On the DUF2087 domain-containing protein, the binder covered a surface made mostly of helices, with a stretch of strand and loop along one side. Aromatic and aliphatic side chains lay there among lysines and glutamates, offering both nonpolar patches and charged partners. The binder was a nanobody (VHH) of 113 residues.

Target sequence: MLFERGLAMIKDKYKVTKEESEKVFINYFKVENGNEILSTLPSKEKKKVIVLKYIMKNFEASKKYDYKQINRKLKEIYSDYATIRRHLIDYGFMERTRDCKYYWVNERM

Starting nanobody: QVQLQESGGGLVQPGGSLRLSCAASGTLSDYLVLGWYRQAPGKERELVASITSKGKTQYAESVEGRFTISRDNVKNTLYLQMNSLKPEDTAMYYCRDLWEFSWGQGTQVTVSS

Predicted complex (target, then binder):
């Protein structure tokens, strides 16, 4: 089964409003020492893709991150960073090399 | 598709003050979470302060008590009042809608004697 792109799910499938996105931010994130910390990963797909989109602001569109760099950044956000990393790939927010050595922002609309 | 333009940066001595402004080129949404970020040379961008549509604020520990974020929905503008500035506050400052990916060009703040 192919995963739908999370941005397409936000825009077209769920038609997420800015009101809904703000409620998810308020309910799932807190700010500590300049970092936006995720308190829990939503189980429902709609809220999950919203959370993943918020997490993407921590990455620059022009950069490639090696495995240690992406894990370090995600660990500052959530303790189960491996699950977040997998979801970012599965929902198409990020891409990686087949050997999982490098990761980057997926810039397709 | 709100575009944000930062202004108000400059050169200031330690202990001084600056007020940064962030003017929206479109209409700000009632439910827009807004924030100020900064990036010093060789460092990653960090969130300095955020404000919700209802006015709830959050601050990085390094600036709490010295900086104040506010929004004026009538003027469609986000502000960052920076007091008691220190050399470590030297950075490019960016305002951003936390929901969107895009960044502006920023406004430079330099704190030096």
């Amino acid at each position: 089964m192919l995963f739908e792109r999370g941005l397409a799910m936000i825009k077209d499938k769920y038609k997420v409003t800015k009101e809904e996105s703000e409620k998810v931010f308020i309910n799932y994130f807190k700010v500590e020492n300049g970092n936006e910390i995720l308190s829990t990963l939503p189980s429902k797909e709609k809220k999950k893709v919203i959370v993943l989109k918020y997490i993407m602001k921590n990455f620059e569109a022009s950069k490639k991150y090696d495995y240690k760099q992406i894990n370090r950044k995600l660990k500052e956000i959530y303790s189960d960073y491996a699950t977040i990393r997998r979801h970012l790939i599965d929902y198409g927010f990020m891409e990686r090399t087949r050997d999982c050595k490098y990761y980057w922002v997926n810039e397709r609309m | 598709q709100v575009q944000l333009q930062e202004s108000g940066g400059g050169l200031v001595q330690p202990g001084g003050s600056l007020r940064l402004s962030c003017a929206a080129s479109g209409t700000l949404s009632d439910y827009l979470v807004l924030g100020w970020y900064r990036q010093a040379p060789g460092k990653e961008r960090e969130l300095v302060a955020s404000i919700t549509s209802k006015g709830k604020t959050q601050y990085a520990e390094s600036v709490e008590g010295r900086f104040t974020i506010s929004r004026d929905n009538v003027k469609n503008t986000l502000y960052l009042q920076m007091n008691s500035l220190k050399p470590e506050d030297t950075a490019m400052y960016y305002c951003r809608d936390l929901w969107e990916f895009s960044w502006g060009q920023g406004t430079q703040v330099t704190v030096s004697s």

Numbering runs sequentially along each chain, without an antibody scheme. Every structure and binding outcome here was predicted by computer, and none was measured.

At the start, the nanobody's CDR1 loop lay against target K18, E22 and F25, and CDR2 reached target E22, I26 and V31. CDR3 met a patch that included target I50, K53 and Y54, while the framework touched target G34 and E36, among others. Each trial altered the best design so far, called the template, and was compared with it.

Trial 1 made the change L98H in CDR3, and the modelled interaction got weaker. The leucine had rested against target F25, and with histidine the nanobody could not be placed reliably. A polar ring may be a poorer partner for that phenylalanine.

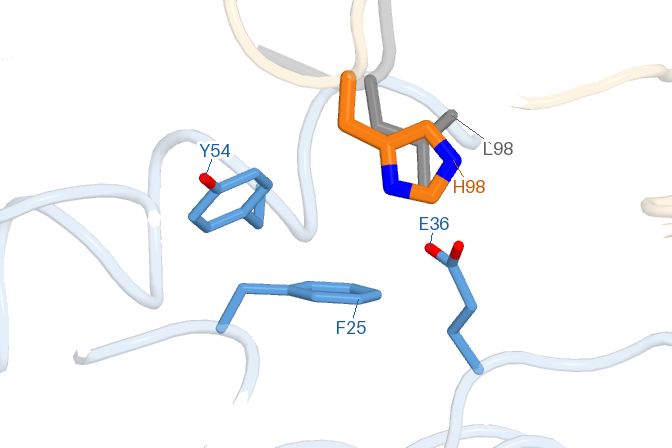
L98H near target F25, E36 and Y54, with the old side chain in gray, the new one in orange and target residues in blue. Dashes in these pictures mark polar contacts in a single prediction; some don't hold up in repeat predictions, and the text doesn't count them.

E100Q, in trial 2, made the modelled interaction much weaker. This CDR3 glutamate had only grazed target K53, yet the variant had no dependable binding position. Glutamine keeps the shape and removes the charge, so attraction to the lysine may have mattered more than the light contact suggested.

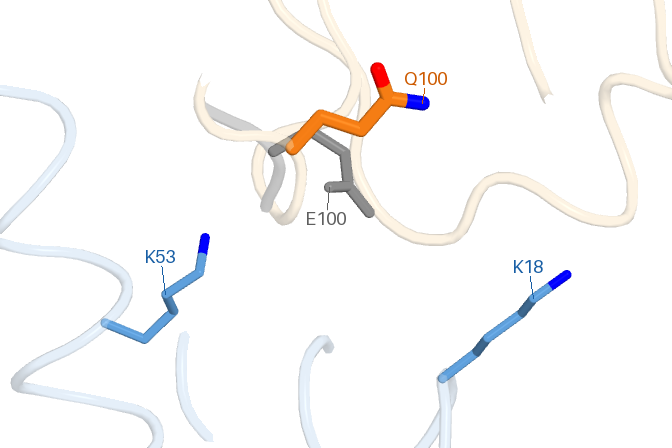
E100Q beside target K18 and K53.

Trial 3 combined Y31K in CDR1 with W99E in CDR3, and the predicted interaction weakened sharply. The tyrosine had leaned on target K18, while the tryptophan had nestled among target I10, S21, I50, K53 and Y54. No trustworthy complex emerged. A carboxylate probably suits that largely nonpolar pocket badly, although the two changes were not separated.

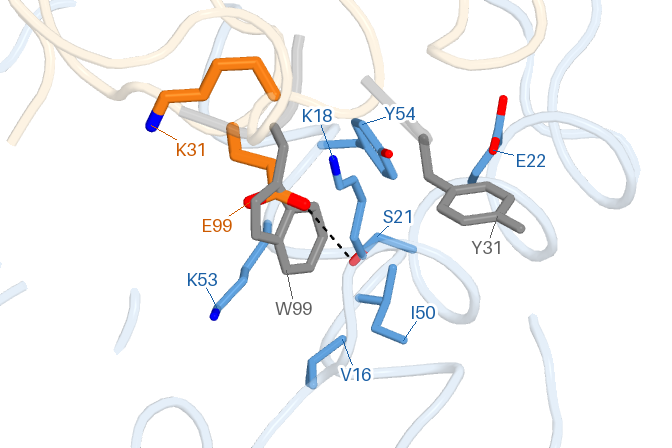
W99E and Y31K with target V16, K18, S21, E22, I50, K53 and Y54.

With Y31F and L98I in trial 4, the modelled interaction was again far weaker. Both changes look mild: one removes a hydroxyl near target K18, and the other moves a side-chain branch near target F25. The new arrangement was too uncertain to show which did the damage.

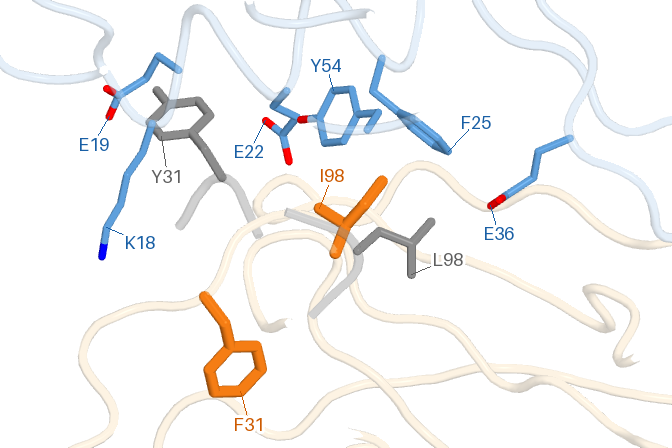
L98I and Y31F among target K18, E19, E22, F25, E36 and Y54.

Trial 5 paired Y31R with L98I and gave a much weaker predicted interaction, with no reliable placement. Arginine brought positive charge to a position beside target K18. The isoleucine shared with the previous trial raised the suspicion that shape matters at binder position 98, but it was never tested alone.

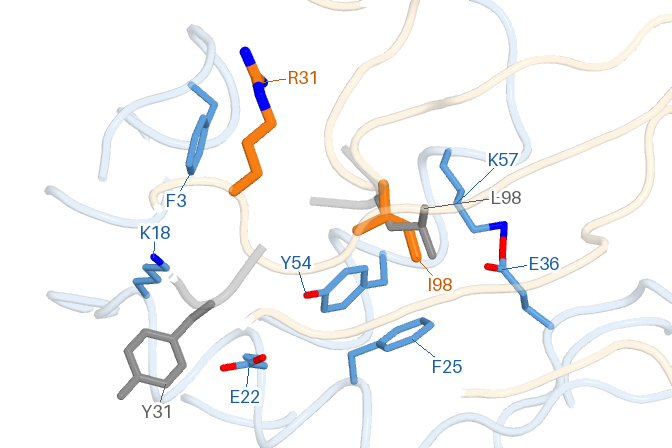
L98I and Y31R with target F3, K18, E22, F25, E36, Y54 and K57.

In trial 6, K56Y in CDR2 and W99Y greatly weakened the modelled interaction. Binder K56 had made no lasting contact, which points tentatively to the loss of the tryptophan. Tyrosine is aromatic too, but its single ring may fill less of the pocket. The variant's own contacts could not be established.

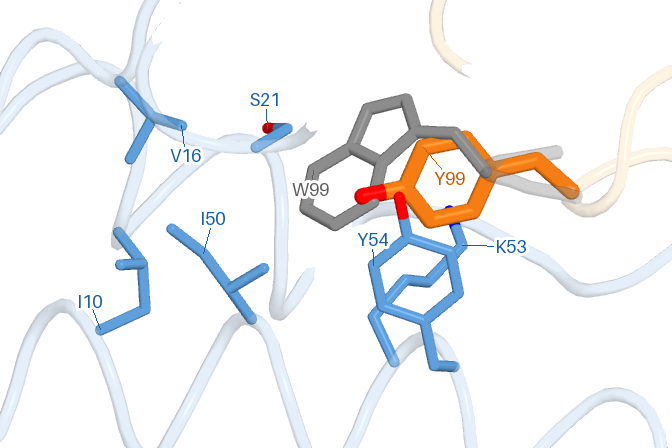
W99Y amid target I10, V16, S21, I50, K53 and Y54.

Trial 7 put S29F and Y31K into CDR1, and the computed interaction came out weaker. The serine had brushed target K18, and the tyrosine had lain against the same residue. Without a credible structure, the effects of added bulk and added charge could not be told apart.

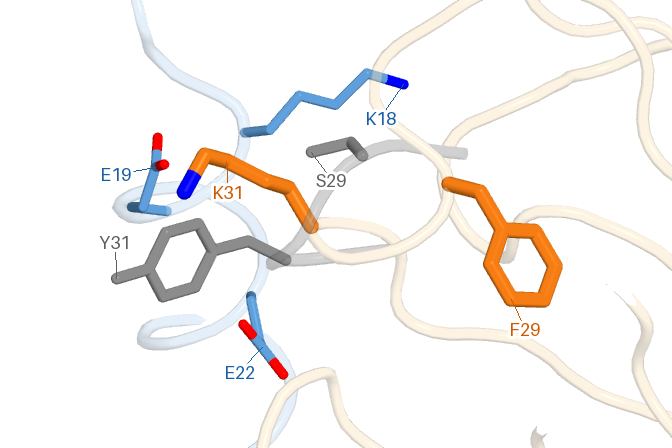
Y31K and S29F near target K18, E19 and E22.

L32W and W99Y came together in trial 8, leaving the modelled interaction far weaker. One enlarged a CDR1 side chain that had pressed on target K18, and the other shrank the ring in the pocket. The nanobody found no convincing position, so crowding and lost packing both remained possible causes.

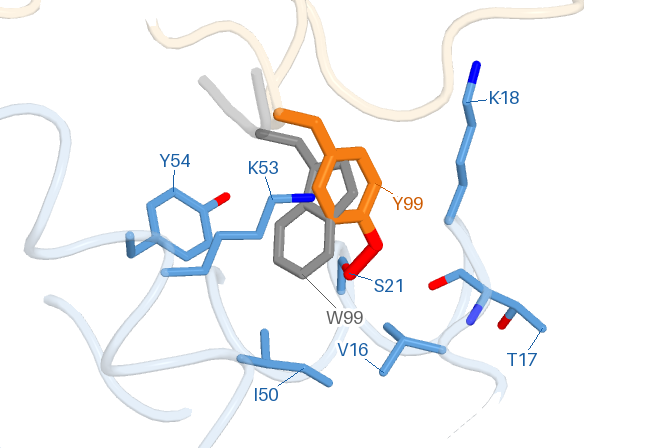
W99Y with target V16, T17, K18, S21, I50, K53 and Y54.

Trial 9 reversed a CDR3 charge with R96E, and the predicted interaction got weaker. The arginine had lain along target K57 and hydrogen bonded to its backbone. Glutamate might seem a natural partner for lysine, but its side chain cannot donate that bond, and no dependable structure showed anything replacing it.

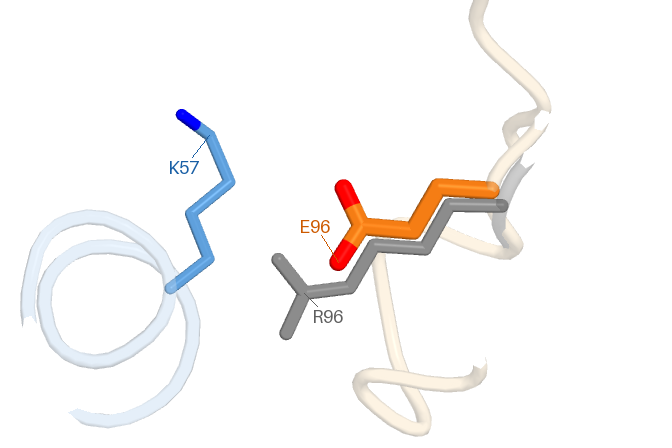
R96E next to target K57.

After S29N and Y31L in trial 10, the modelled interaction was about the same, and the starting design remained the template. Binder N29 made no consistent contact, and L31 only skimmed target K18. At least in this pairing, an aromatic ring at position 31 appeared dispensable.

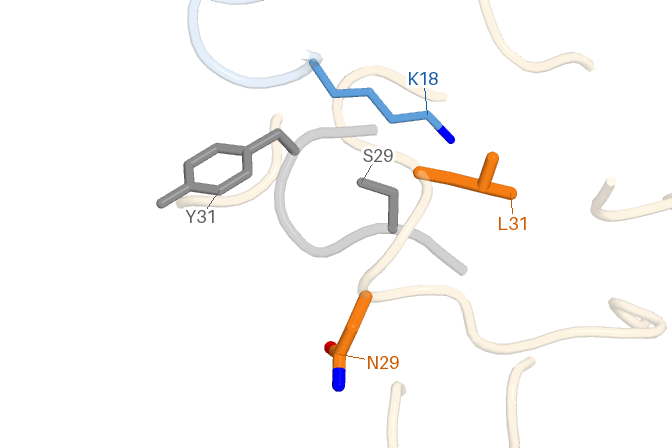
Y31L and S29N near target K18, with the old binder laid onto the new pose.

Trial 11 introduced L32G, and the modelled interaction got stronger. Where leucine had pressed against target K18, glycine only brushed K18 and E22, and neighbouring binder V33 gained a backbone hydrogen bond to target E22. Removing the side chain may have given the loop room or flexibility to settle against the helix. This design became the template.

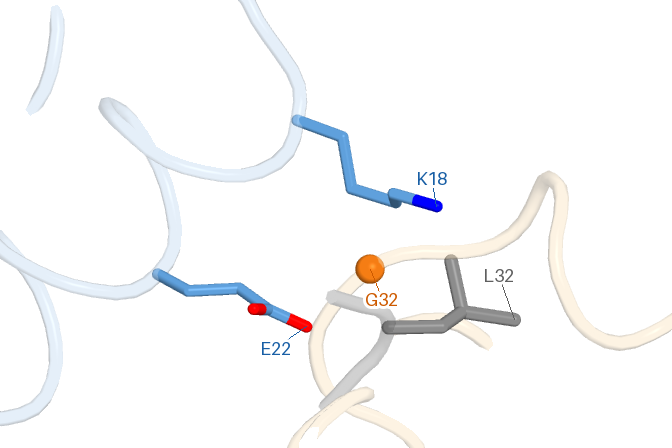
L32G beside target K18 and E22.

Trial 12 tried R96E on the new template, and the predicted interaction was essentially unchanged. Here the arginine had been making only light contact with target K57, which may explain why replacing it cost less than before. Glutamate formed a salt bridge with that lysine, and binder Q58 and F101 picked up contacts too. These gains brought no clear benefit, and the change was not kept.

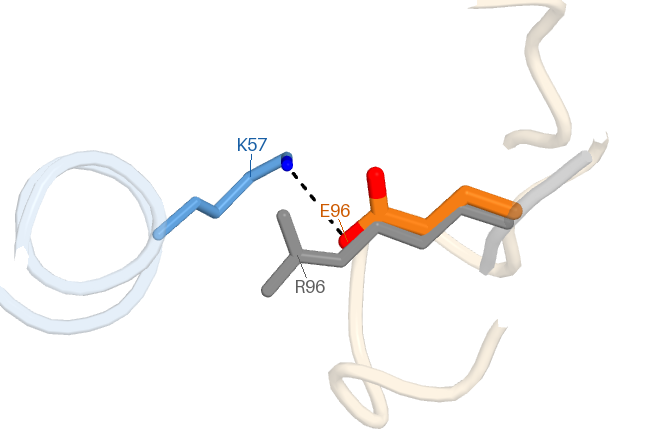
R96E and target K57.

S29W and S53K, in trial 13, weakened the modelled interaction. Binder position 29 lost its backbone hydrogen bond to target K18. In CDR2, serine 53 had bonded to target E22 through both backbone and side chain, whereas lysine kept only the backbone bond. The bond from binder V33 to E22 also vanished, and a new salt bridge between binder D97 and target K18 apparently did not compensate.

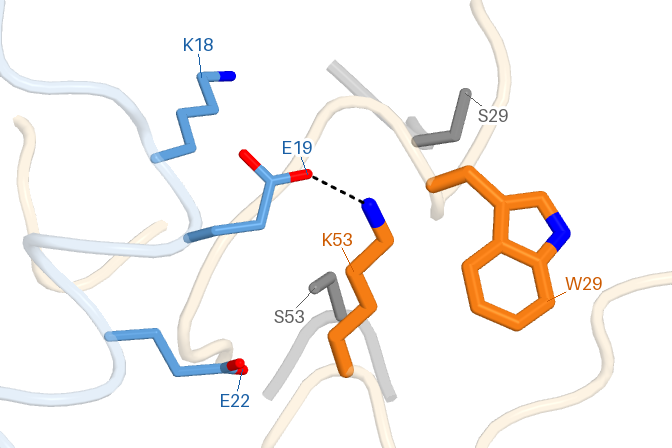
S53K and S29W with target K18, E19 and E22.

Trial 14 repeated L98H, now alongside G32, and the computed interaction was weaker once more. Histidine touched target Y54 and K57 as well as F25, but binder V33 lost its backbone bond to target E22. The ring may have reached more neighbours at the expense of the fit elsewhere.

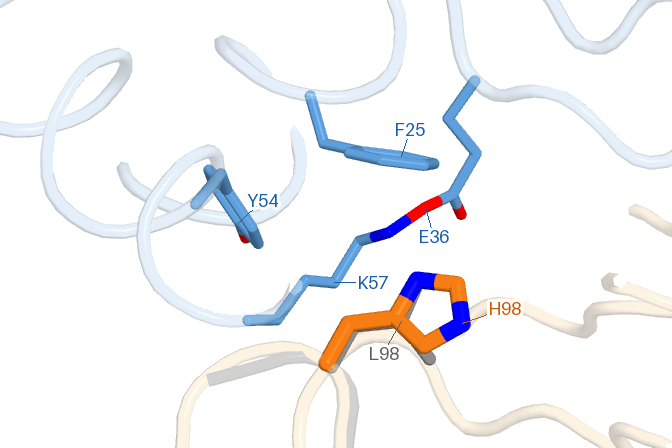
L98H among target F25, E36, Y54 and K57.

Trial 15 brought S29R and G32N, and the modelled interaction held roughly steady. Arginine preserved the backbone bond to target K18, while asparagine hydrogen bonded to target S21 and Y54. Such bonds may do little more than repay the cost of taking a polar group out of water. The template kept S29 and G32.

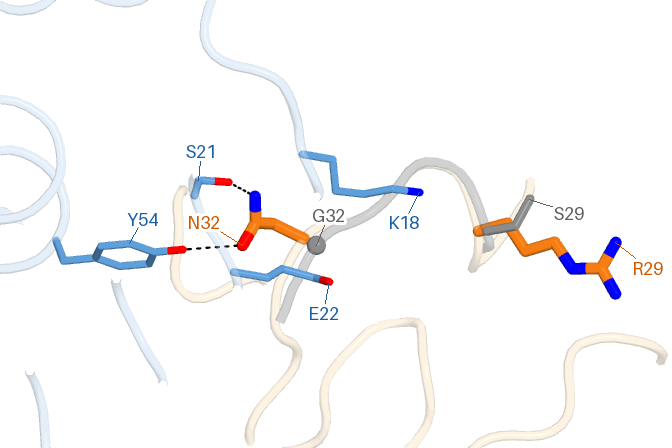
G32N and S29R near target K18, S21, E22 and Y54.

With V33F and W99K in trial 16, the predicted interaction became much weaker. The valine had fitted against target E22 and F25, where phenylalanine may be too large, and lysine lacks the broad ring that had filled the target's pocket. Either could be responsible, and the complex was too uncertain to inspect.

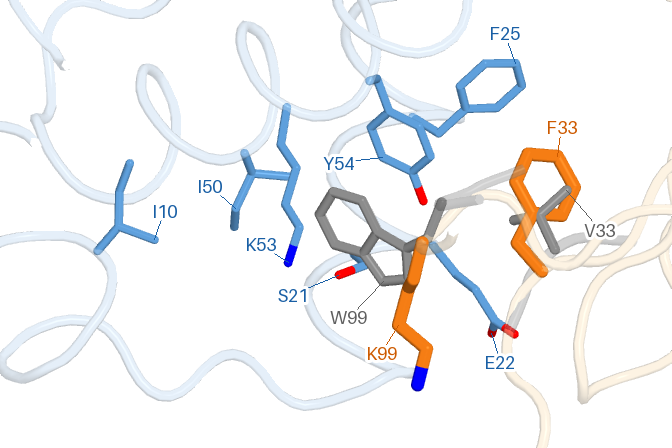
W99K and V33F with target I10, S21, E22, F25, I50, K53 and Y54.

Trial 17 joined V33P to L98Y and yielded a weaker modelled interaction. Tyrosine spread across target F25, Y54 and K57 and hydrogen bonded to target E36. Proline, which has no backbone NH to donate, stayed against F25 but lost the bond to target E22, and binder E46 parted from target G34. The losses seem to have outweighed the tyrosine's wider reach.

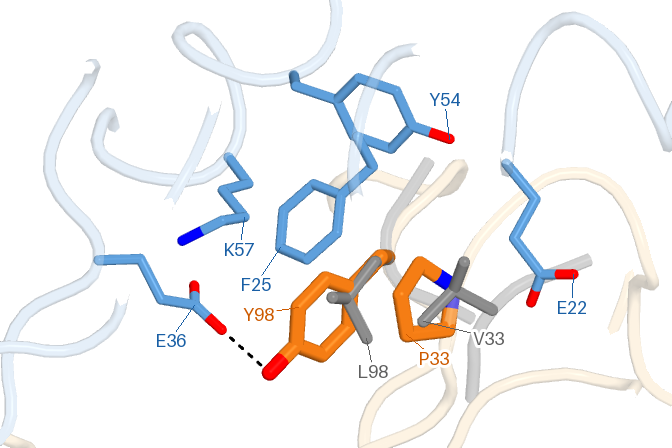
L98Y and V33P among target E22, F25, E36, Y54 and K57.

In trial 18, the CDR3 changes R96D and F101P made the modelled interaction stronger. Aspartate formed a salt bridge with target K57, and proline settled against that lysine, giving up the phenylalanine's contacts with target K53, M56 and M109. Binder Y37 and W103 also closed around K57, and binder W99 reached target V16. Since a salt bridge had not been enough in trial 12, the broader repacking may have mattered, though neither change can be credited alone. Both entered the template.

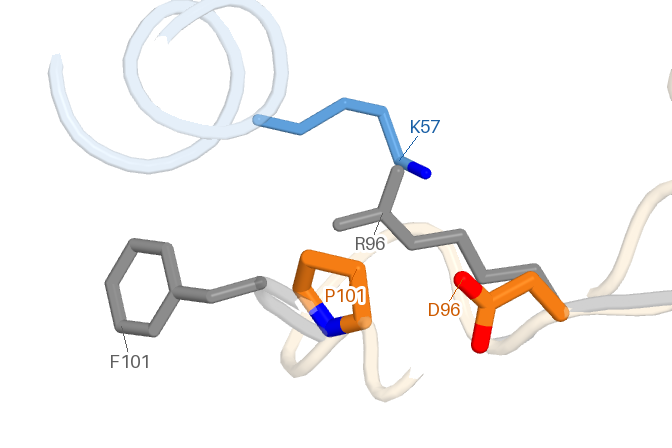
F101P and R96D beside target K57, with the old binder laid onto the new pose.

Trial 19 applied Y31K and D96E, and the predicted interaction grew stronger, so both were kept. Tyrosine had grazed target K18 and E22, and lysine grazed only K18. Glutamate made no stable contact in place of the aspartate's salt bridge, and binder W103 left target K57. The contacts do not explain this gain.

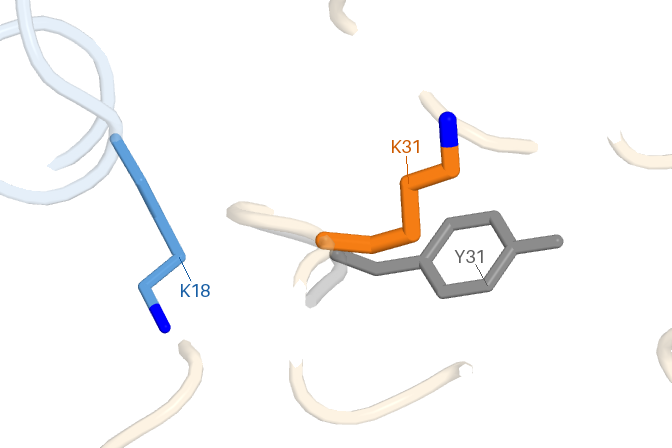
Y31K near target K18.

That design was the best overall, with a modelled interaction far stronger than at the start and a confidently predicted interface. It differed from the starting nanobody by Y31K, L32G, R96E and F101P.

Final nanobody: QVQLQESGGGLVQPGGSLRLSCAASGTLSDKGVLGWYRQAPGKERELVASITSKGKTQYAESVEGRFTISRDNVKNTLYLQMNSLKPEDTAMYYCEDLWEPSWGQGTQVTVSS

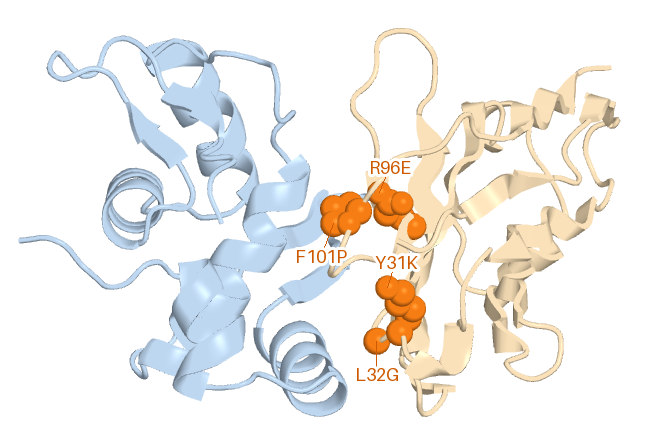
The whole final complex, with the target in pale blue, the binder in pale orange and the side chains that differ from the start as orange spheres.

For this target, the predictions favor a CDR3 with tryptophan at 99, seated among target I10, V16, S21, I50, K53 and Y54. Every design that replaced it had a far weaker modelled interaction, although each carried a second change. On either side, single changes support leucine over histidine at 98, against target F25, and glutamate over glutamine at 100, which ended in a salt bridge with target K53. Near target K57, the predictions favor proline at 101 together with an acidic residue at 96, though a salt bridge there was neither sufficient nor required.

In CDR1 and CDR2, they favor small residues facing target K18 and E22: glycine at 32, valine at 33 and serine at 53. Asparagine at 32 was tolerated in one pairing, and position 31 accepted leucine or lysine in some combinations. Binder T52 and K56 against target I26, and framework Y37 and L47 around target E36, round out the interface.

The predictions argue against smaller or charged replacements for binder W99, against neutralizing E100, and, less certainly, against bulky aromatics at 29, 32 and 33. They also discourage judging a side chain by how much it touches: histidine and tyrosine at 98 both reached more of the target than leucine, in designs predicted to bind more weakly.